The target is a DUF982 domain-containing protein from Phyllobacteriaceae.

Target sequence: MDRLQFFSPVRVSLGSGHPVQEIDSVAEATVFLRNWPVGRRGPVYLCAVNCCAAAMNGQMSAEEVRKSFSSFARITGLLRDRAQSPISRDAYGGALPNRPASESQ

Starting antibody Fv, numbered sequentially along each chain: VH: QVQLVQSGAEVKKPGSSVKVSCKASGYTLTDHSISWVRQAPGQGLEYLGIISPYEGNANYNEKFKGRVTITADKSTSTAYMELSSLRSEDTAVYYCARDSRSYFTLKPGDDVWGQGTMVTVSS VL: DVVMTQSPLSLPVTLGQPASISCRSSQSSLLFELFMPLYWFQQRPGQSPRRLIYEVSNRDSGVPDRFSGSGSGTDFTLKISRVEAEDVGVYYCMQTFLTSITFGQGTKLEIK

In silico complex, binder last:
Amino acid sequence: MDRLQFFSPVRVSLGSGHPVQEIDSVAEATVFLRNWPVGRRGPVYLCAVNCCAAAMNGQMSAEEVRKSFSSFARITGLLRDRAQSPISRDAYGGALPNRPASESQ
Amino acid sequence: QVQLVQSGAEVKKPGSSVKVSCKASGYTLTDHSISWVRQAPGQGLEYLGIISPYEGNANYNEKFKGRVTITADKSTSTAYMELSSLRSEDTAVYYCARDSRSYFTLKPGDDVWGQGTMVTVSS
Amino acid sequence: DVVMTQSPLSLPVTLGQPASISCRSSQSSLLFELFMPLYWFQQRPGQSPRRLIYEVSNRDSGVPDRFSGSGSGTDFTLKISRVEAEDVGVYYCMQTFLTSITFGQGTKLEIK
Repeated sequence: MDRLQFFSPVRVSLGSGHPVQEIDSVAEATVFLRNWPVGRRGPVYLCAVNCCAAAMNGQMSAEEVRKSFSSFARITGLLRDRAQSPISRDAYGGALPNRPASESQ
Repeated sequence: QVQLVQSGAEVKKPGSSVKVSCKASGYTLTDHSISWVRQAPGQGLEYLGIISPYEGNANYNEKFKGRVTITADKSTSTAYMELSSLRSEDTAVYYCARDSRSYFTLKPGDDVWGQGTMVTVSS
Repeated sequence: DVVMTQSPLSLPVTLGQPASISCRSSQSSLLFELFMPLYWFQQRPGQSPRRLIYEVSNRDSGVPDRFSGSGSGTDFTLKISRVEAEDVGVYYCMQTFLTSITFGQGTKLEIK
């Protein structure tokens, strides 16, 4: 059951002023992807979803899912290592809004 | 407070097109997708398509692909649905609806629908 | 395409009695079940639709607890434990599997 834990968490944030979340498992990644808006479900999203399903069927390792989910998070501008990228390009060629770090509370 | 206010009723001739607007207020348009749904008189709900103003892309119900165009204008906080080559069967109330989940919170928020726009296609 | 089939299409109910509406999807898969992509909407006469239930069984804010959703696989149910006069309207199930969105045909609930 817990064999689907990631060796290290993927750190994500939905934007400036939002808390960083740590996604530690295939199950947590699946819940995150389930809540992702339909209008943003492009090829990189579908890849991450398929990897989660494959791991739950025993056909893919948790680490392979972590890599796929990290790619999804990076391309969609969610990945938070140390600093948020001010501009990133997603799979559909759109520039993400440059969100100032407005840190009220 | 979050609102979607749609343009007024339209009467159109067959073969023409109609463009319905959906003005968002009380939130940032690019935080949510906008979907379009129609309802012919006495009939059920029918999905037309959805736009992600954040990413600038739209996805359409295959039944309407080629006749429907969904767009958004960030500067006026307004989404649009245009249906071309109108037929009498396109007579319906057209609704816009906001995706309840924000791109930035992913928590279910309030369900928000426009008031509907009656489009009548009369021969 | 996922087809959503509702039954009954017309549901007359005595005030204060329970009501049950069925929705069946044409698709079943592990991924469909994990995403719980099933929603219920209410449309009162002359009004825009209103979401009642998201992801199979979660009530929206402000929805009375006499409404409940359940189901798994291809079979889903909306129940109203005690029908009130304000519950008159048409009820739709909807699925949002990946990029596909489809509604059931609707169930008209009336007080007899």

All structures and effects described here are model predictions, untested by experiment.

## Candidate 1

Is binding lost with heavy-chain His32Tyr + Tyr103Arg? No, a large gain is predicted, and this candidate becomes the current lead.

Neither residue at position 32 steadily contacts the target. Tyr103 rests against target Pro37 and Arg40, whereas Arg103 keeps only Arg40, a residue of like charge. Although light-chain Thr99 picks up target Leu46, the contacts do not explain the gain.

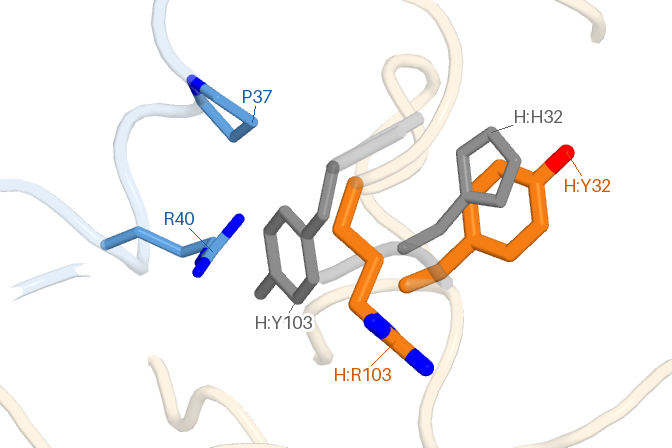
Heavy-chain His32Tyr + Tyr103Arg is shown with old side chains in gray, new ones in orange, and target Pro37 and Arg40 in blue. Throughout, dashed lines are the polar contacts of just the one model drawn; some don't hold up in repeat predictions, and the text doesn't count them.

## Candidate 2

How does heavy-chain Arg101His + light-chain Thr99Pro bind compared with the current lead? It is predicted to bind far more weakly.

The shorter histidine still hydrogen-bonds to target Asn35 but loses Pro37, and proline gives up threonine's packing against target Arg41 and Leu46. Either loss could matter.

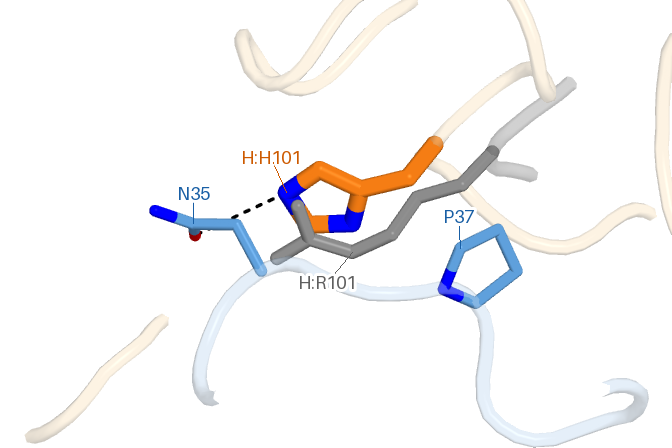
Heavy-chain Arg101His appears with target Asn35 and Pro37.

## Candidate 3

Would you expect heavy-chain Ile50Tyr + light-chain Ile101Leu to help engage the target? No, it is expected to hinder engagement greatly.

Tyrosine keeps target Gly39 and adds a hydrogen bond to the Val38 backbone, but Leu101 only grazes that valine, where isoleucine sat snugly. Heavy-chain Leu106 also loses target Pro37, suggesting a disturbed fit along this loop.

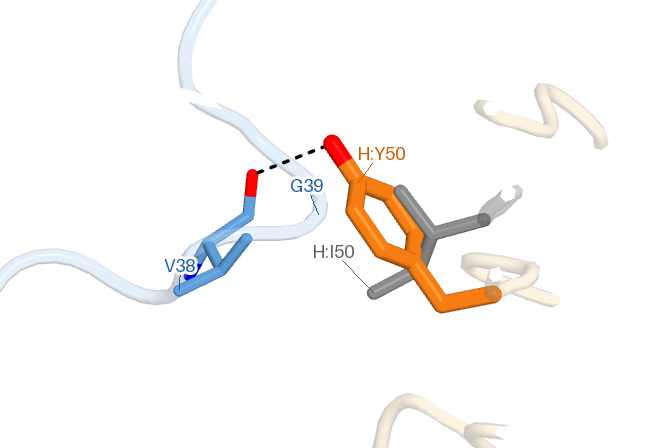
Heavy-chain Ile50Tyr is drawn with target Val38 and Gly39.

## Candidate 4

Is heavy-chain Asn57Gln + light-chain Leu31Met worse at binding than the current lead? No, it is predicted to be better, and both mutations carry forward.

The longer glutamine brushes the target loop from Gly39 to Gly42, where asparagine had no stable contact. Flexible methionine keeps target Ala53 and trades Val49 for Thr30. Extra reach at either position may help.

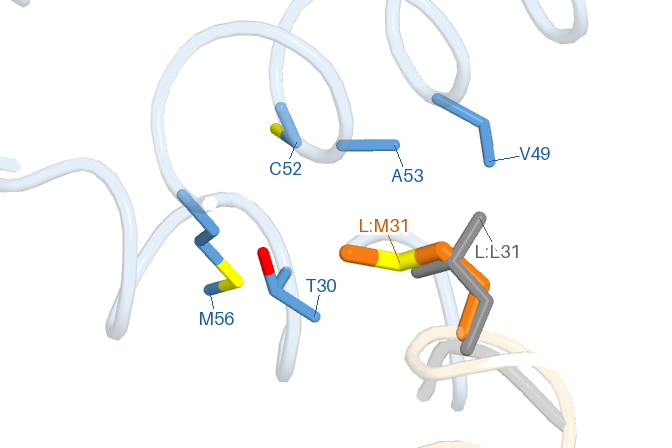
Light-chain Leu31Met appears with target Thr30, Val49 and Ala53.

## Candidate 5

Is binding lost with heavy-chain Thr105Ser + light-chain Thr99Pro? Yes, predicted binding declines sharply.

Position 105 skims target Leu14 either way. Proline again loses target Arg41 and Leu46, and neighboring light-chain Leu98 loses its backbone hydrogen bond to that arginine. The rigid ring may distort the binder's loop.

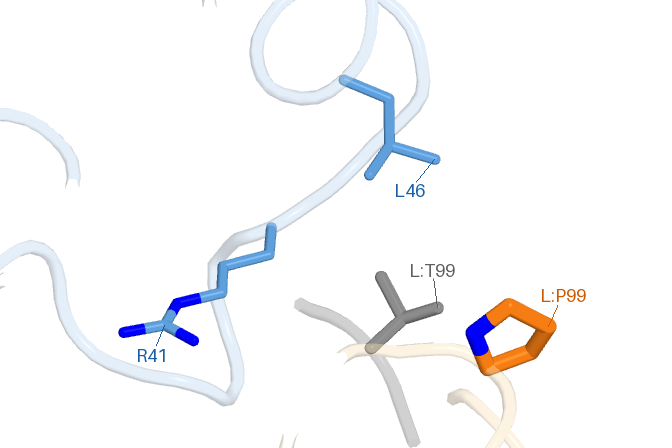
Light-chain Thr99Pro is shown with target Arg41 and Leu46.

## Candidate 6

How does heavy-chain Ser52Tyr + light-chain Ile101Phe compare with the current lead? Its computed binding is much weaker.

Ser52 lightly touches target Gly39 and Arg40, while Ile101 leans on target Val38. Aromatic rings may crowd this loop, but the modelled complex is too uncertain to tell.

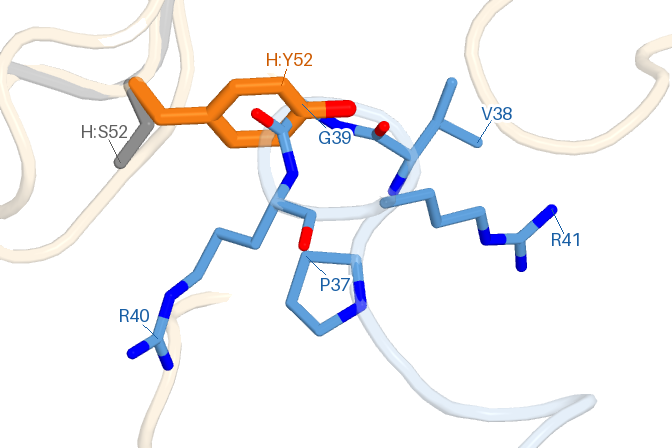
Heavy-chain Ser52Tyr is laid onto the earlier design's pose, with target Pro37 through Arg41.

## Candidate 7

Should heavy-chain Leu106Tyr + light-chain Leu98Tyr help engagement? No, the prediction is a severe setback.

Tyr106 gains hydrogen bonds to target Gln21 and Asn35 but loses leucine's contacts with Trp36 and Pro37. Tyr98 bonds to the backbone of target Gly42 and reaches Tyr45, but leaves Val49. The new interactions apparently cannot replace the leucines' nonpolar fit.

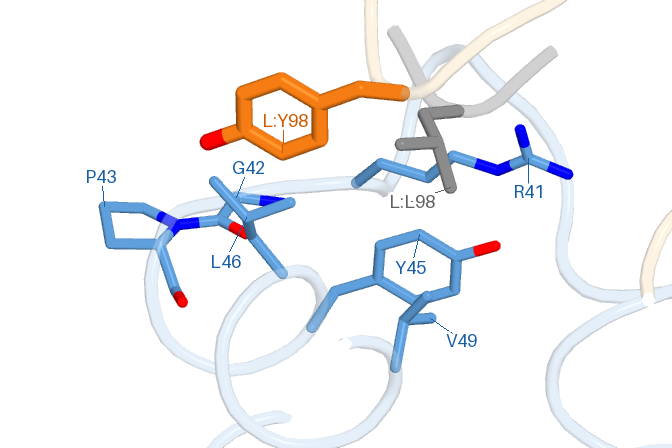
Light-chain Leu98Tyr appears with target Arg41, Gly42, Tyr45, Leu46 and Val49.

## Candidate 8

Is heavy-chain Phe104Tyr + light-chain Thr96Asp a worse binder than the current lead? Yes, it is predicted to be far worse.

Tyr104 retains target Leu14 and His18 and adds Gly15. Asp96 preserves the backbone hydrogen bond to target Arg41 but sets a charge against nonpolar Val38, which may be costly. Heavy-chain Arg103 also comes close to target Arg40, inviting repulsion.

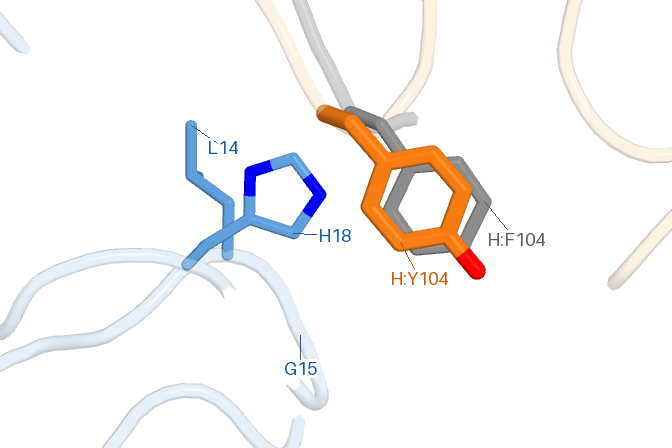
Heavy-chain Phe104Tyr is drawn with target Leu14, Gly15 and His18.

## Candidate 9

Is binding lost with heavy-chain Ser102Trp + light-chain Leu98Tyr? Yes, modelled binding falls steeply.

Ser102 just reaches target Pro37, and Leu98 covers target Leu46 and Val49. Both replacements add bulk, a plausible problem, though no reliable arrangement emerges to show their contacts.

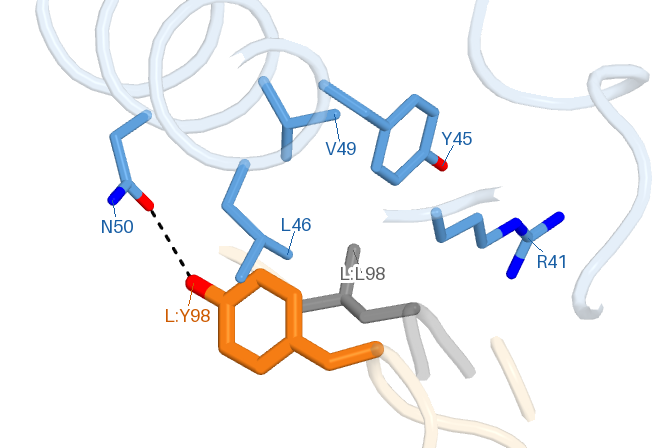
Light-chain Leu98Tyr is shown with target Arg41, Tyr45, Leu46 and Val49.

## Candidate 10

How does light-chain Phe35Gly + Thr99Arg bind relative to the current lead? Far more weakly, according to the prediction.

Glycine makes a backbone hydrogen bond to target Arg34 but removes the ring lying across Leu33, Arg34 and Val49. Arg99 keeps threonine's packing partners and bonds to the backbone of target Arg41, so the missing ring is a likely, though unproven, cause.

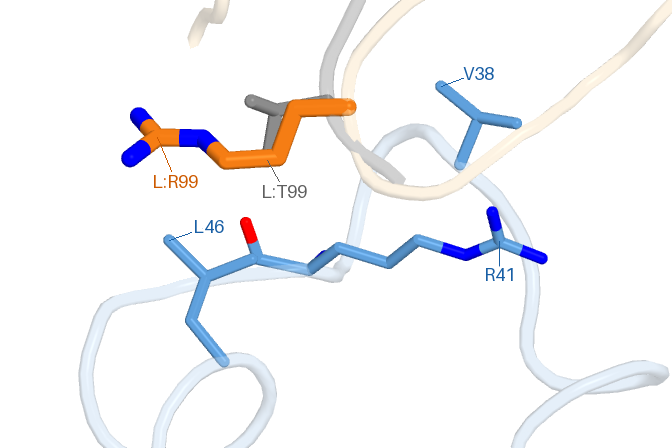
Light-chain Thr99Arg appears with target Val38, Arg41 and Leu46.

## Candidate 11

Would you expect light-chain Leu30Ile + Thr99Asp to help? No, predicted engagement suffers badly.

Position 30 moves from target Met56 to Asn57. Aspartate might seem a natural partner for target Arg41, yet it forms no salt bridge and surrenders threonine's packing there and on Leu46. Opposite charges probably need the right geometry to pay off.

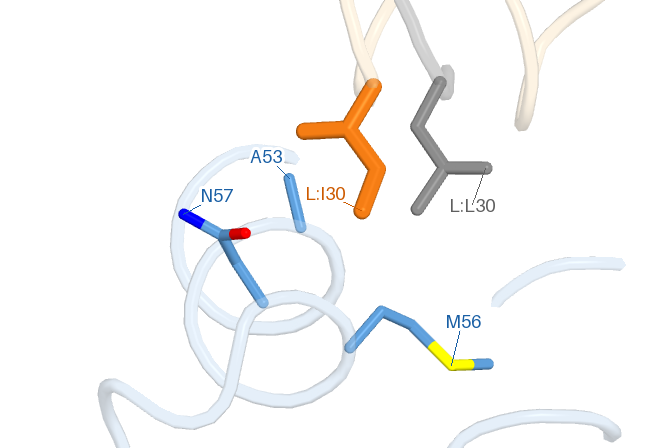
Light-chain Leu30Ile is drawn with target Ala53, Met56 and Asn57.

## Candidate 12

Is heavy-chain Phe104Tyr + light-chain Pro37Asn worse at binding than the current lead? No, it is predicted to be better, and it takes over as the lead.

Position 104 keeps target His18 and exchanges Leu14 for Gly15. Where proline made no lasting contact, asparagine nestles against target Arg34 and hydrogen-bonds to its backbone, a job well suited to an amide. Candidate 8 also carries Phe104Tyr, so the partner mutations separate these outcomes, while tyrosine's own effect remains unknown.

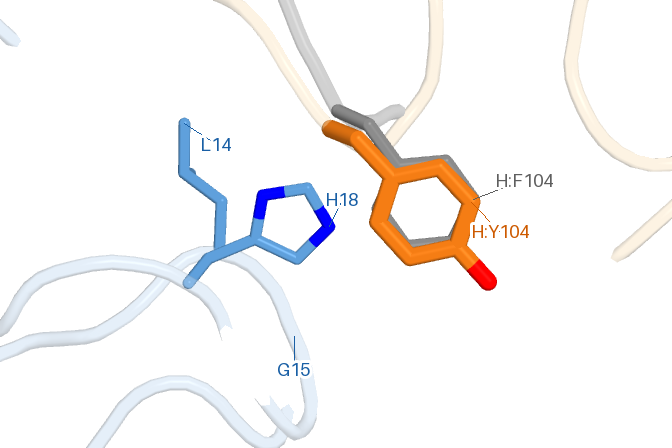
Heavy-chain Phe104Tyr appears with target Leu14, Gly15 and His18.

## Candidate 13

Is binding lost with heavy-chain Arg101His + light-chain Phe35Tyr? Yes, computed binding drops greatly.

Histidine touches target Pro37 but abandons arginine's packing and hydrogen bond at Asn35. Tyrosine loses target Leu33, perhaps because its hydroxyl suits this nonpolar spot poorly.

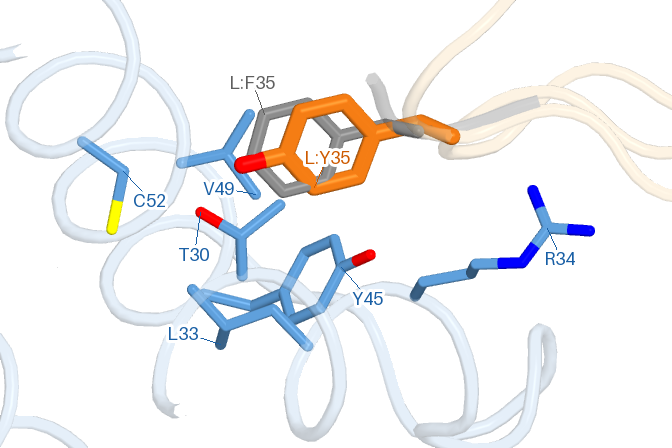
Light-chain Phe35Tyr is shown with target Thr30, Leu33, Arg34 and Val49.

## Candidate 14

How does light-chain Phe35Glu + Thr96Tyr compare with the current lead? It is expected to bind much more weakly.

Position 96 stays against target Val38, but glutamate keeps none of phenylalanine's contacts with target Thr30, Leu33, Arg34 and Val49, and the binder shifts. A carboxylate seems a poor match for this largely hydrophobic patch, despite the arginine.

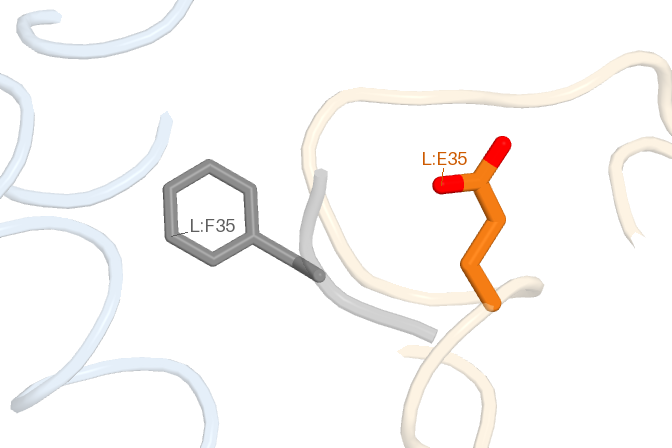
Light-chain Phe35Glu is shown with the old binder laid onto the new pose and no target residue near enough to draw.

## Candidate 15

Should heavy-chain Ile50Ser + light-chain Phe35His help engagement? No, it is predicted to hinder it considerably.

Serine scarcely reaches target Gly39, on which isoleucine rested. Histidine holds target Thr30 and Val49 but releases Leu33 and Arg34. Both smaller, more polar residues probably leave the interface less well filled.

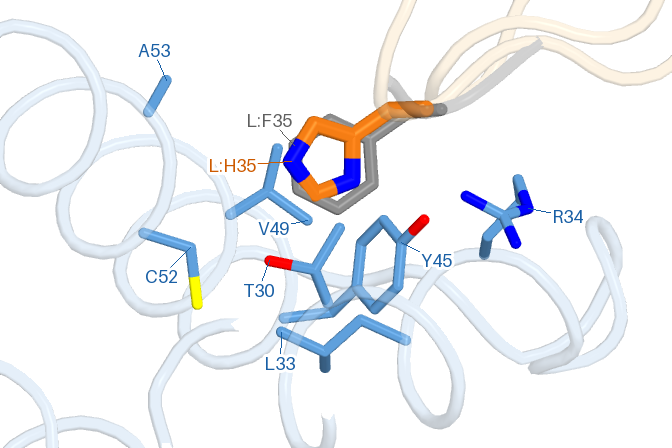
Light-chain Phe35His appears with target Thr30, Leu33, Arg34 and Val49.

## Candidate 16

Is heavy-chain Gln57Asn + light-chain Thr99Pro worse at binding than the current lead? Yes, it is predicted to be worse.

Restoring asparagine keeps a light touch on target Gly39 but loses Arg41 and Gly42. Proline also leaves target Arg41 and merely brushes Val38, so both may loosen the hold on this loop.

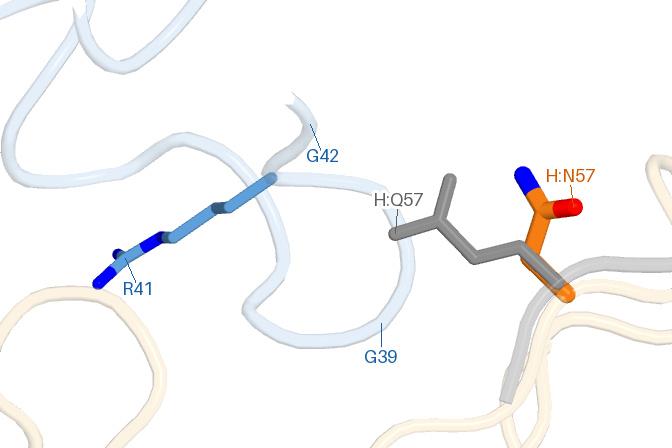
Heavy-chain Gln57Asn is drawn with target Gly39, Arg41 and Gly42.

## What the predictions favor

The best design is candidate 12, predicted to bind far better than the start. It carries heavy-chain His32Tyr + Asn57Gln + Tyr103Arg + Phe104Tyr and light-chain Leu31Met + Pro37Asn.

Final sequence: VH: QVQLVQSGAEVKKPGSSVKVSCKASGYTLTDYSISWVRQAPGQGLEYLGIISPYEGQANYNEKFKGRVTITADKSTSTAYMELSSLRSEDTAVYYCARDSRSRYTLKPGDDVWGQGTMVTVSS VL: DVVMTQSPLSLPVTLGQPASISCRSSQSSLMFELFMNLYWFQQRPGQSPRRLIYEVSNRDSGVPDRFSGSGSGTDFTLKISRVEAEDVGVYYCMQTFLTSITFGQGTKLEIK

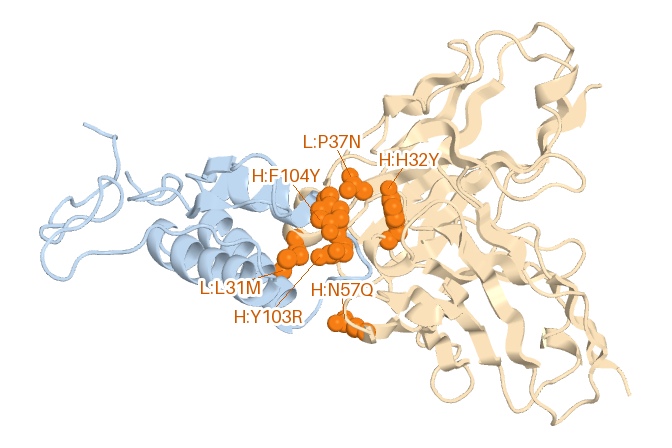
The final complex shows the target in pale blue, the binder in pale orange, and side chains that differ from the start as orange spheres.

Because mutations come in pairs, preferences at single positions are inferences. Against the target's helices, the predictions favor hydrophobic side chains: light-chain Met31, Leu34, Phe35 and Leu98 over the patch containing target Leu33, Leu46, Val49 and Ala53, and heavy-chain Leu106 on target Phe32 and Trp36. Along the target's Val38 to Arg41 loop, they favor modest, branched residues, namely heavy-chain Ile50 and light-chain Thr96, Thr99 and Ile101. An aromatic ring at heavy-chain 104 covers target His18.

The favored polar residues have specific partners: heavy-chain Glu55 forms a salt bridge with target Arg40, while heavy-chain Arg101 and light-chain Asn37 bond to the target backbone at Asn35 and Arg34, respectively.

The predictions argue against replacing light-chain Phe35, putting proline or a charge at light-chain 99, shortening heavy-chain Arg101 to histidine, or substituting bulky aromatics for the smaller residues around the target's loop, even when they bring new hydrogen bonds.